User: The target is a helix-turn-helix transcriptional regulator from Micrococcales.

Target sequence: MPDSSTTPRGRTGRGDAPSPIRCHLDEVLAARGMTLTELSREAGISVTNLSLLKNNHVRAIRYSTLEALCRVLDCQPGDLLTHLADGEDPA

Starting binder: GPAEREAAAVAELRSEIRQFVTELGEMRPELDMSDMRDATSAVGTILELISEFSSRISEANAKRLLEEGLDGLKEIPGSTEEIVQAALAAQ

The predicted pose of the binder on its target:
């Protein structure tokens, strides 16, 4: 729904924009010293789709994709995806 | 030998970059090359791919493949020479 709106609105004259889901794949990869192509090969997910995911360009993620990432990266879904609540700005 | 190993690495990297650029150009509404943040993500991914291969290819080949990838990005609808160069400078 957000289009060219400049910022998420507070509670004043406009309702809050939906909070983004943040993907932490880039941090998880860095922590493990794993490259994009290595993850792509081991998880069976294209570099393009991994790039879109890690740069927060996707609107959906399949459970099978999430399972493959968690298995290969030895992590939980919550390590990969978090929700920024309304009114929370990165500090 | 060494030349054959480098040629194989160059071919692999070229294939990865071409696949990425092709898939971005194929109706990927998640990414809009006229948007600076999206263009920055696309260029950043090409640089990540090149970085993964940096120990297996010469600097001359890395530069050639970077230019090939950037040229490919410039052909994607919404993309321009100017936005691709700005995205590269933002790295």
């Amino acid at each position: 729904m957000p289009d060219s709106s400049t910022t998420p609105r507070g509670r004043t004259g406009r309702g809050d924009a939906p909070s983004p889901i943040r993907c932490h794949l880039d941090e998880v990869l860095a922590a493990r010293g794993m490259t994009l192509t290595e993850l792509s090969r081991e998880a069976g997910i294209s570099v393009t789709n991994l790039s879109l995911l890690k740069n927060n360009h996707v609107r959906a993620i399949r459970y099978s994709t999430l399972e493959a990432l968690c298995r290969v990266l030895d992590c939980q879904p919550g390590d990969l995806l978090t929700h920024l609540a309304d009114g929370e700005d990165p500090a | 030998g060494p030349a054959e190993r480098e040629a194989a690495a160059v071919a692999e990297l070229r294939s990865e970059i071409r696949q990425f650029v092709t898939e971005l150009g194929e109706m990927r509404p998640e990414l809009d090359m006229s948007d600076m943040r999206d263009a920055t993500s696309a260029v950043g991914t090409i640089l990540e791919l090149i970085s993964e291969f940096s120990s297996r290819i010469s600097e001359a080949n890395a530069k050639r493949l970077l230019e090939e990838g950037l040229d490919g990005l410039k052909e994607i609808p919404g993309s321009t020479e100017e936005i691709v160069q700005a995205a590269l400078a933002a790295q």

Reply: Every structure and effect on binding described here comes from computation, not experiment.

User: What does p.Val21Ile do to the binder?

Reply: It ranks worse than the starting design, which remains the parent. Neither valine nor the larger isoleucine keeps contact with the target from this helix 1 position, so the contacts don't explain the drop.

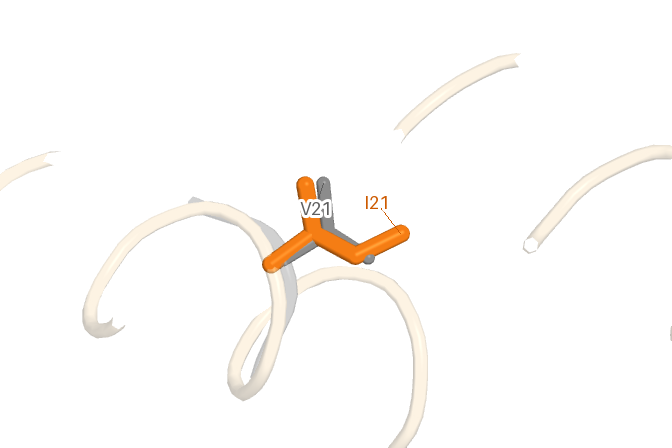
Mutation p.Val21Ile, with the old binder overlaid on the new pose, the old side chain gray and the new orange; target residues, otherwise blue, are too distant to appear. Here and below, any dashes link polar atoms that lie close in one sampled model; the discussion ignores those that don't recur across predictions.

User: What about p.Phe20Tyr, p.Glu30Asn and p.Glu48Ala together?

Reply: The calculation strongly disfavors them. In the parent, Phe20 rests against target Thr48, Glu30 grazes target Leu52 and His57, and Glu48 forms a salt bridge with target Lys54. The variant has no reliable pose. Losing the charge pair or burying a hydroxyl could hurt, but neither is tested alone.

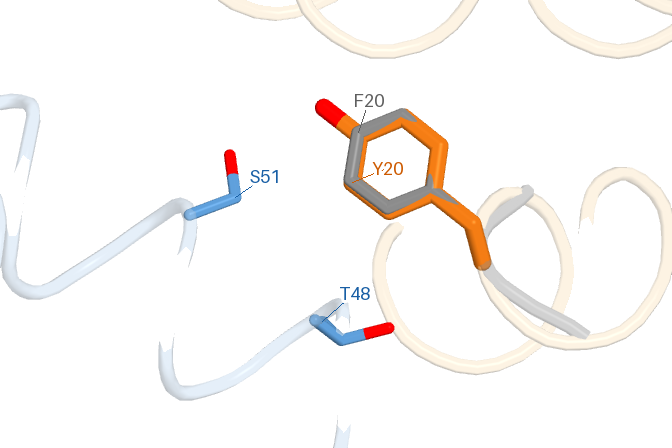
Mutation p.Phe20Tyr, overlaid on the parent's pose, with target Thr48 and Ser51.

User: How do p.Leu24Gln and p.Glu30His fare?

Reply: This pair ranks far worse, and its placement is uncertain. Both original helix 1 residues only brush the target, Leu24 at target Thr48 and Leu52. A polar glutamine might disturb the binder's own packing, though that is an inference.

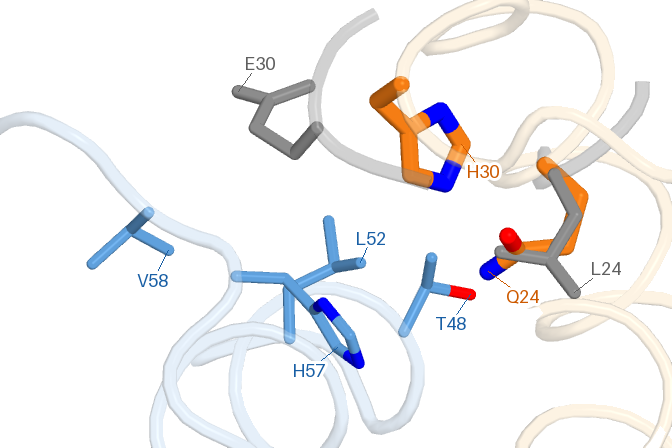
Mutations p.Leu24Gln and p.Glu30His, overlaid on the parent's pose, with target Thr48, Leu52, His57 and Val58.

User: And p.Leu24Thr, p.Arg28Asn and p.Ser41His?

Reply: By the model, binding becomes much less likely. The parent's Ser41, on helix 2, lies against target Asn55 and hydrogen-bonds to target His57, while its Arg28 has no lasting contact. Histidine may disrupt that bond, or threonine may weaken helix 1, but there is no dependable pose to check.

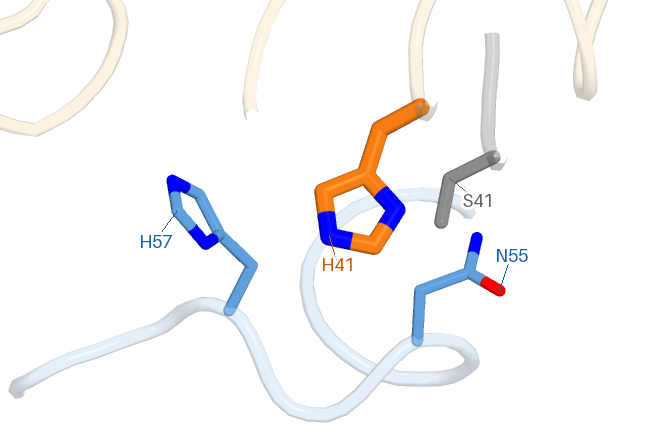
Mutation p.Ser41His with target Asn55 and His57.

User: What happens with p.Leu31Phe and p.Leu49Thr?

Reply: They rank far worse. The parent's loop residue Leu31 meets target Leu52, and its helix 2 residue Leu49 meets target Val47. A bulky ring or a shorter polar group could spoil these hydrophobic pairings, although the variant cannot be placed reliably.

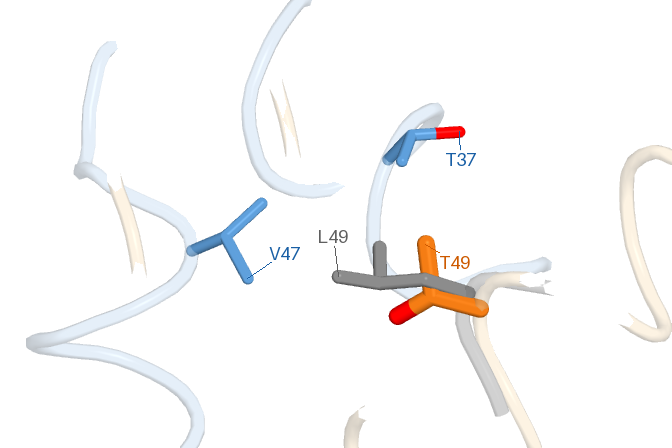
Mutation p.Leu49Thr, overlaid on the parent's pose, with target Thr37 and Val47.

User: What about p.Glu48Met with p.Glu52Arg?

Reply: This step is heavily disfavored by the calculation, leaving no trustworthy pose. The parent's Glu52, on helix 2, hydrogen-bonds to target Thr35 and Thr37 and to the backbone of target Leu36 and Thr37. A carboxylate suits such hydroxyl and amide donors, whereas arginine is itself a donor. Methionine also cannot keep the salt bridge to target Lys54, so either mutation may contribute.

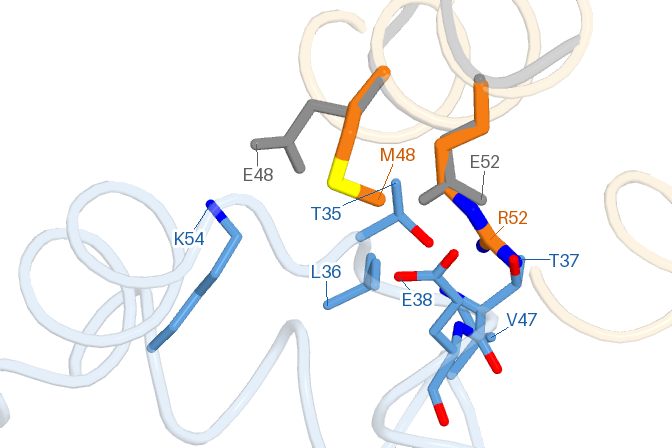
Mutations p.Glu48Met and p.Glu52Arg, overlaid on the parent's pose, with target residues including Thr35, Leu36, Thr37 and Lys54.

User: How do p.Met33Leu and p.Ser41Phe fare?

Reply: They rank better, and this design becomes the parent. Binder Phe41 gives up serine's hydrogen bond but spreads across target Ser51, Leu52, Asn55 and His57, while binder Asp38 stops leaning on that histidine. Loop position 33 has no stable target contact before or after. The ring's broader coverage plausibly helps, though the mutations aren't separated.

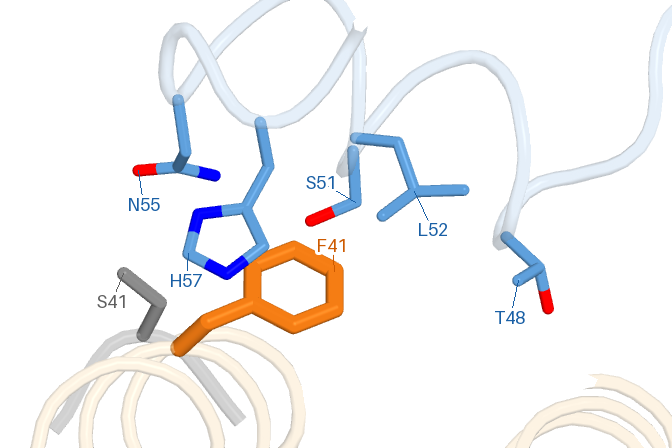
Mutation p.Ser41Phe with target Thr48, Ser51, Leu52, Asn55 and His57.

User: What does p.Phe41Leu do?

Reply: It ranks about the same, so the parent keeps Phe41. Leucine loses target Ser51 but still covers target Leu52, Asn55 and His57, suggesting that this patch accepts a hydrophobic side chain without needing a ring.

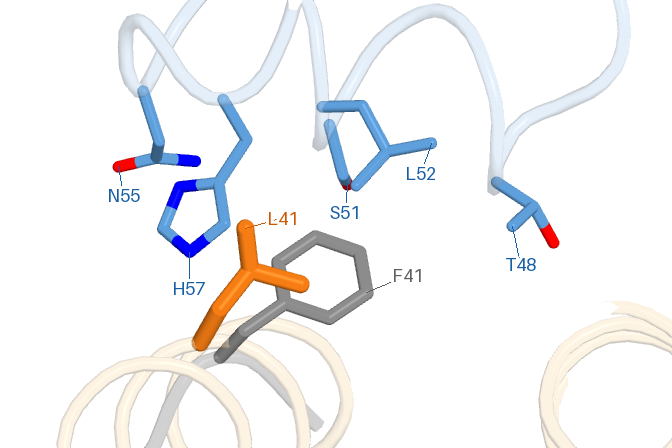
Mutation p.Phe41Leu with target Thr48, Ser51, Leu52, Asn55 and His57.

User: And p.Glu16Ile, p.Arg18Gln and p.Met27Gln?

Reply: The calculation has no real preference, and the parent stays. Along helix 1, position 16 still touches target Thr37, position 27 still touches target Leu52, and position 18 holds no steady contact either way.

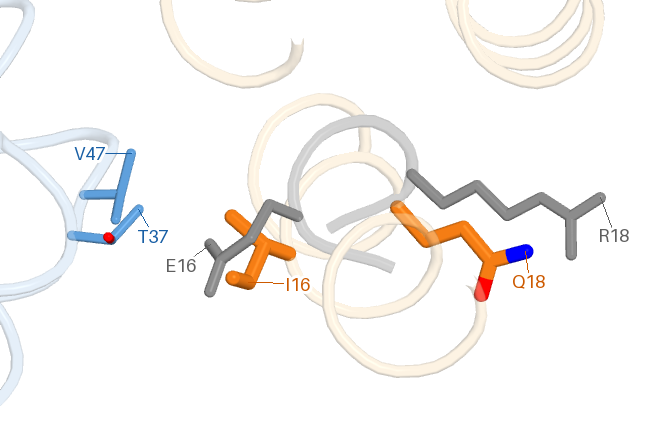
Mutations p.Glu16Ile and p.Arg18Gln with target Thr37 and Val47.

User: What comes of p.Arg37Trp with p.Glu52Leu?

Reply: The variant is far less likely to bind, by the model, and its pose is unresolved. The parent's Arg37 only skims target His57, whereas its Glu52 hydrogen-bonds to target Leu36 and Thr37. Leucine's side chain cannot make those bonds, a plausible cause, though tryptophan may also interfere.

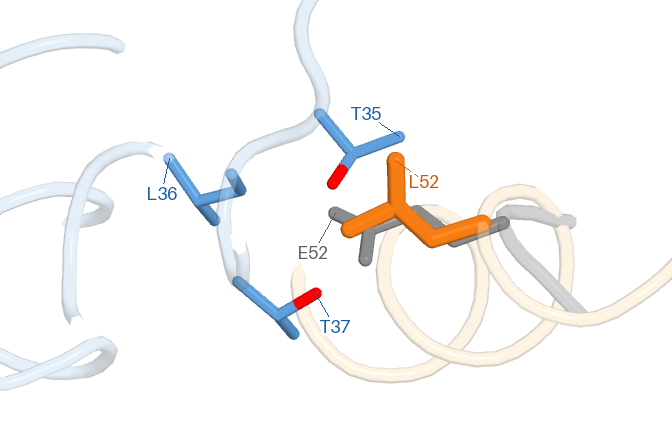
Mutation p.Glu52Leu, overlaid on the parent's pose, with target Thr35, Leu36 and Thr37.

User: How about p.Glu16Met and p.Glu48Tyr?

Reply: The ranking is essentially unchanged, and neither is kept. Binder Met16 maintains contact with target Thr37, though binder Glu52 no longer packs against that residue. Binder Tyr48 lies along target Leu36 and Lys54, which may compensate for the lost salt bridge.

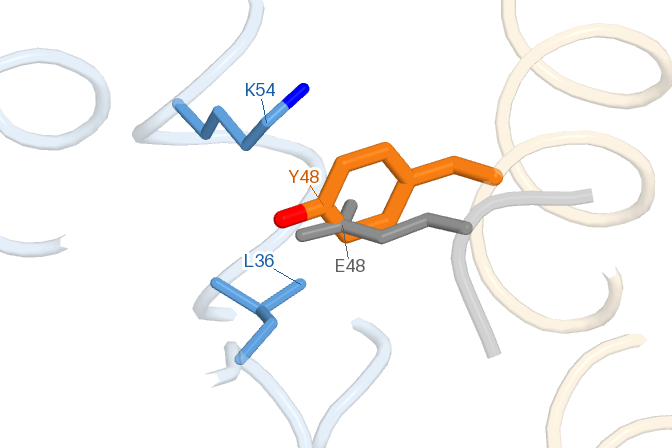
Mutation p.Glu48Tyr with target Leu36 and Lys54.

User: What if p.Glu16Ile and p.Met27Gln come with p.Asp38Leu?

Reply: That combination is favored by the calculation and becomes the parent. Binder Ile16 stays against target Thr37, Gln27 leaves target Leu52 to graze target Asn49, and Leu38 on helix 2 trades a hydrogen bond to target His57 for a faint touch. Binder Arg28 gains a hydrogen bond to that histidine's backbone, while binder Thr45 loses its packing against target Ser51.

The first two mutations make little difference alongside p.Arg18Gln, which points toward p.Asp38Leu without isolating it.

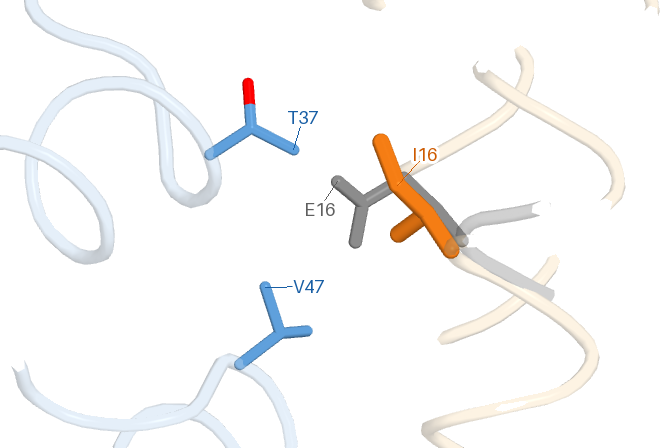
Mutation p.Glu16Ile with target Thr37 and Val47.

User: What does p.Arg37Glu do?

Reply: It ranks better and is carried into the parent. Arginine at this helix 2 position lightly touches target Asp16, while glutamate has no steady partner. Elsewhere, binder Gln27 gains a hydrogen bond to target Asn49, binder Leu31 and Leu33 settle against target Leu52 and His57 respectively, and binder Arg28 loses its backbone bond. The benefit seems indirect, perhaps because reversing the charge shifts how the binder sits.

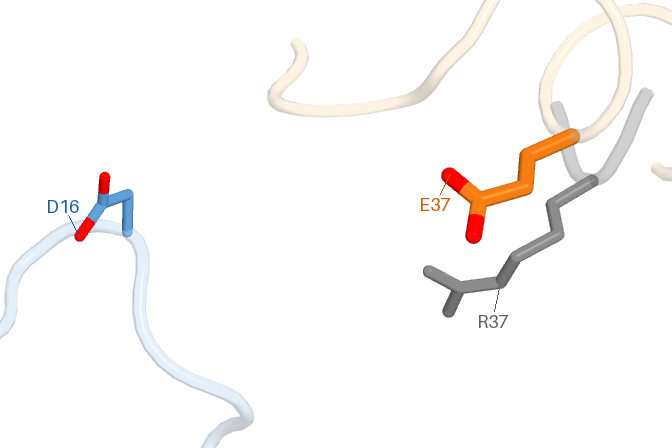
Mutation p.Arg37Glu with target Asp16.

User: And p.Leu31Met?

Reply: By the model, binding is about equally likely, so the parent retains Leu31. Methionine reaches from the loop to target Leu52 just as leucine does, consistent with either hydrophobic chain serving here.

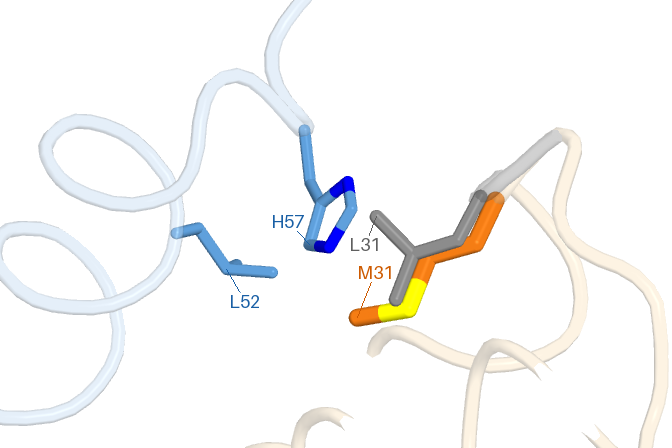
Mutation p.Leu31Met with target Leu52 and His57.

User: How does p.Val21Ile fare with p.Arg56Lys?

Reply: This step ranks roughly level with the parent and isn't adopted. Both swaps are conservative, one on each helix, and neither position has a persistent target contact before or after.

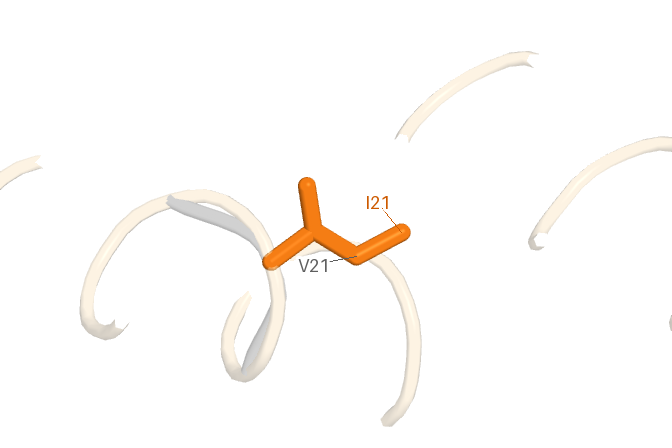
Mutation p.Val21Ile, with no target residue near enough to draw.

User: What about p.Phe20Arg, p.Gln27Phe and p.Phe41Ile?

Reply: The calculation disfavors them strongly, and the parent stands. Arginine puts a charge where a ring meets target Thr48, phenylalanine cannot keep the hydrogen bond to target Asn49, and beta-branched isoleucine may fit the patch around target Leu52 less well than leucine does. With three mutations and no reliable pose, these explanations remain tentative.

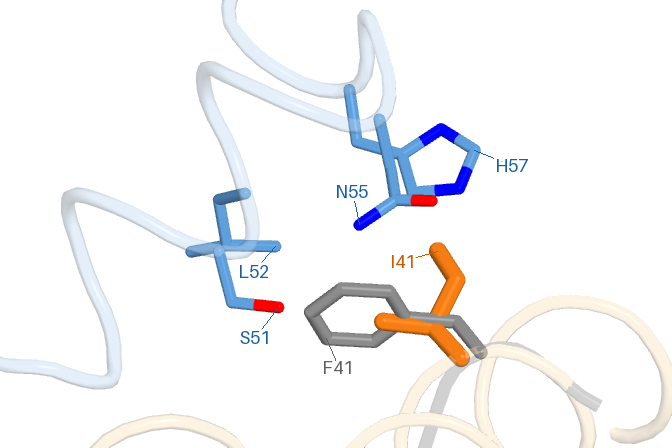
Mutation p.Phe41Ile, overlaid on the parent's pose, with target Ser51, Leu52, Asn55 and His57.

User: Which design is best overall?

Reply: The current parent, which carries p.Glu16Ile, p.Met27Gln, p.Met33Leu, p.Arg37Glu, p.Asp38Leu and p.Ser41Phe. It ranks far better than the start, and its interface is predicted with confidence.

Final binder: GPAEREAAAVAELRSIIRQFVTELGEQRPELDLSDMELATFAVGTILELISEFSSRISEANAKRLLEEGLDGLKEIPGSTEEIVQAALAAQ

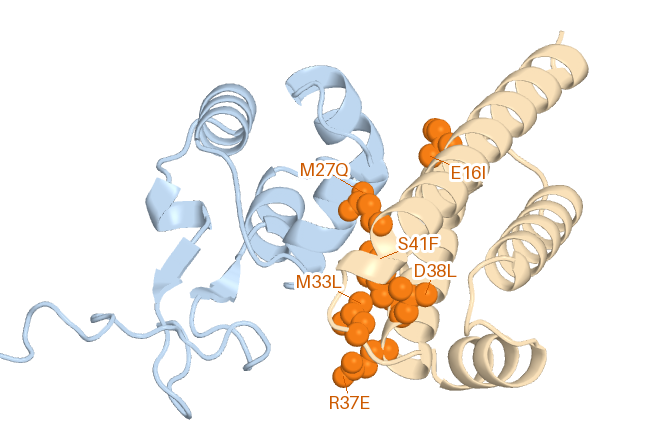
The final complex, with the target pale blue, the binder pale orange and side chains that differ from the start as orange spheres.

User: What does this target want from a binder?

Reply: The predictions favor hydrophobic cover over target Leu52, Asn55 and His57, supplied by phenylalanine or leucine at binder position 41. In the binder's loop, leucine or methionine at 31 meets target Leu52, and Leu33 meets target His57. Binder Ile16, Phe20 and Leu49 add nonpolar contacts with target Thr37, Thr48 and Val47 respectively, though position 16 appears tolerant.

Among polar groups, the favored design keeps Glu52 as a hydrogen-bond acceptor for the target's Thr35 to Thr37 stretch. Binder Glu23 bonds to target Ser46 and Thr48, Gln27 to target Asn49, and Thr45 to target Ser51. Binder Asp32 and Glu48 pair with target Arg59 and Lys54, although tyrosine seems acceptable at binder position 48. Glutamate is preferred to arginine at binder position 37, despite lacking a steady contact.

The predictions argue against replacing the binder's Glu52 with arginine or leucine, and against making its Phe20, Leu24 or Leu49 more polar. Each of those warnings comes from combined mutations, so the cost of any one alone remains uncertain.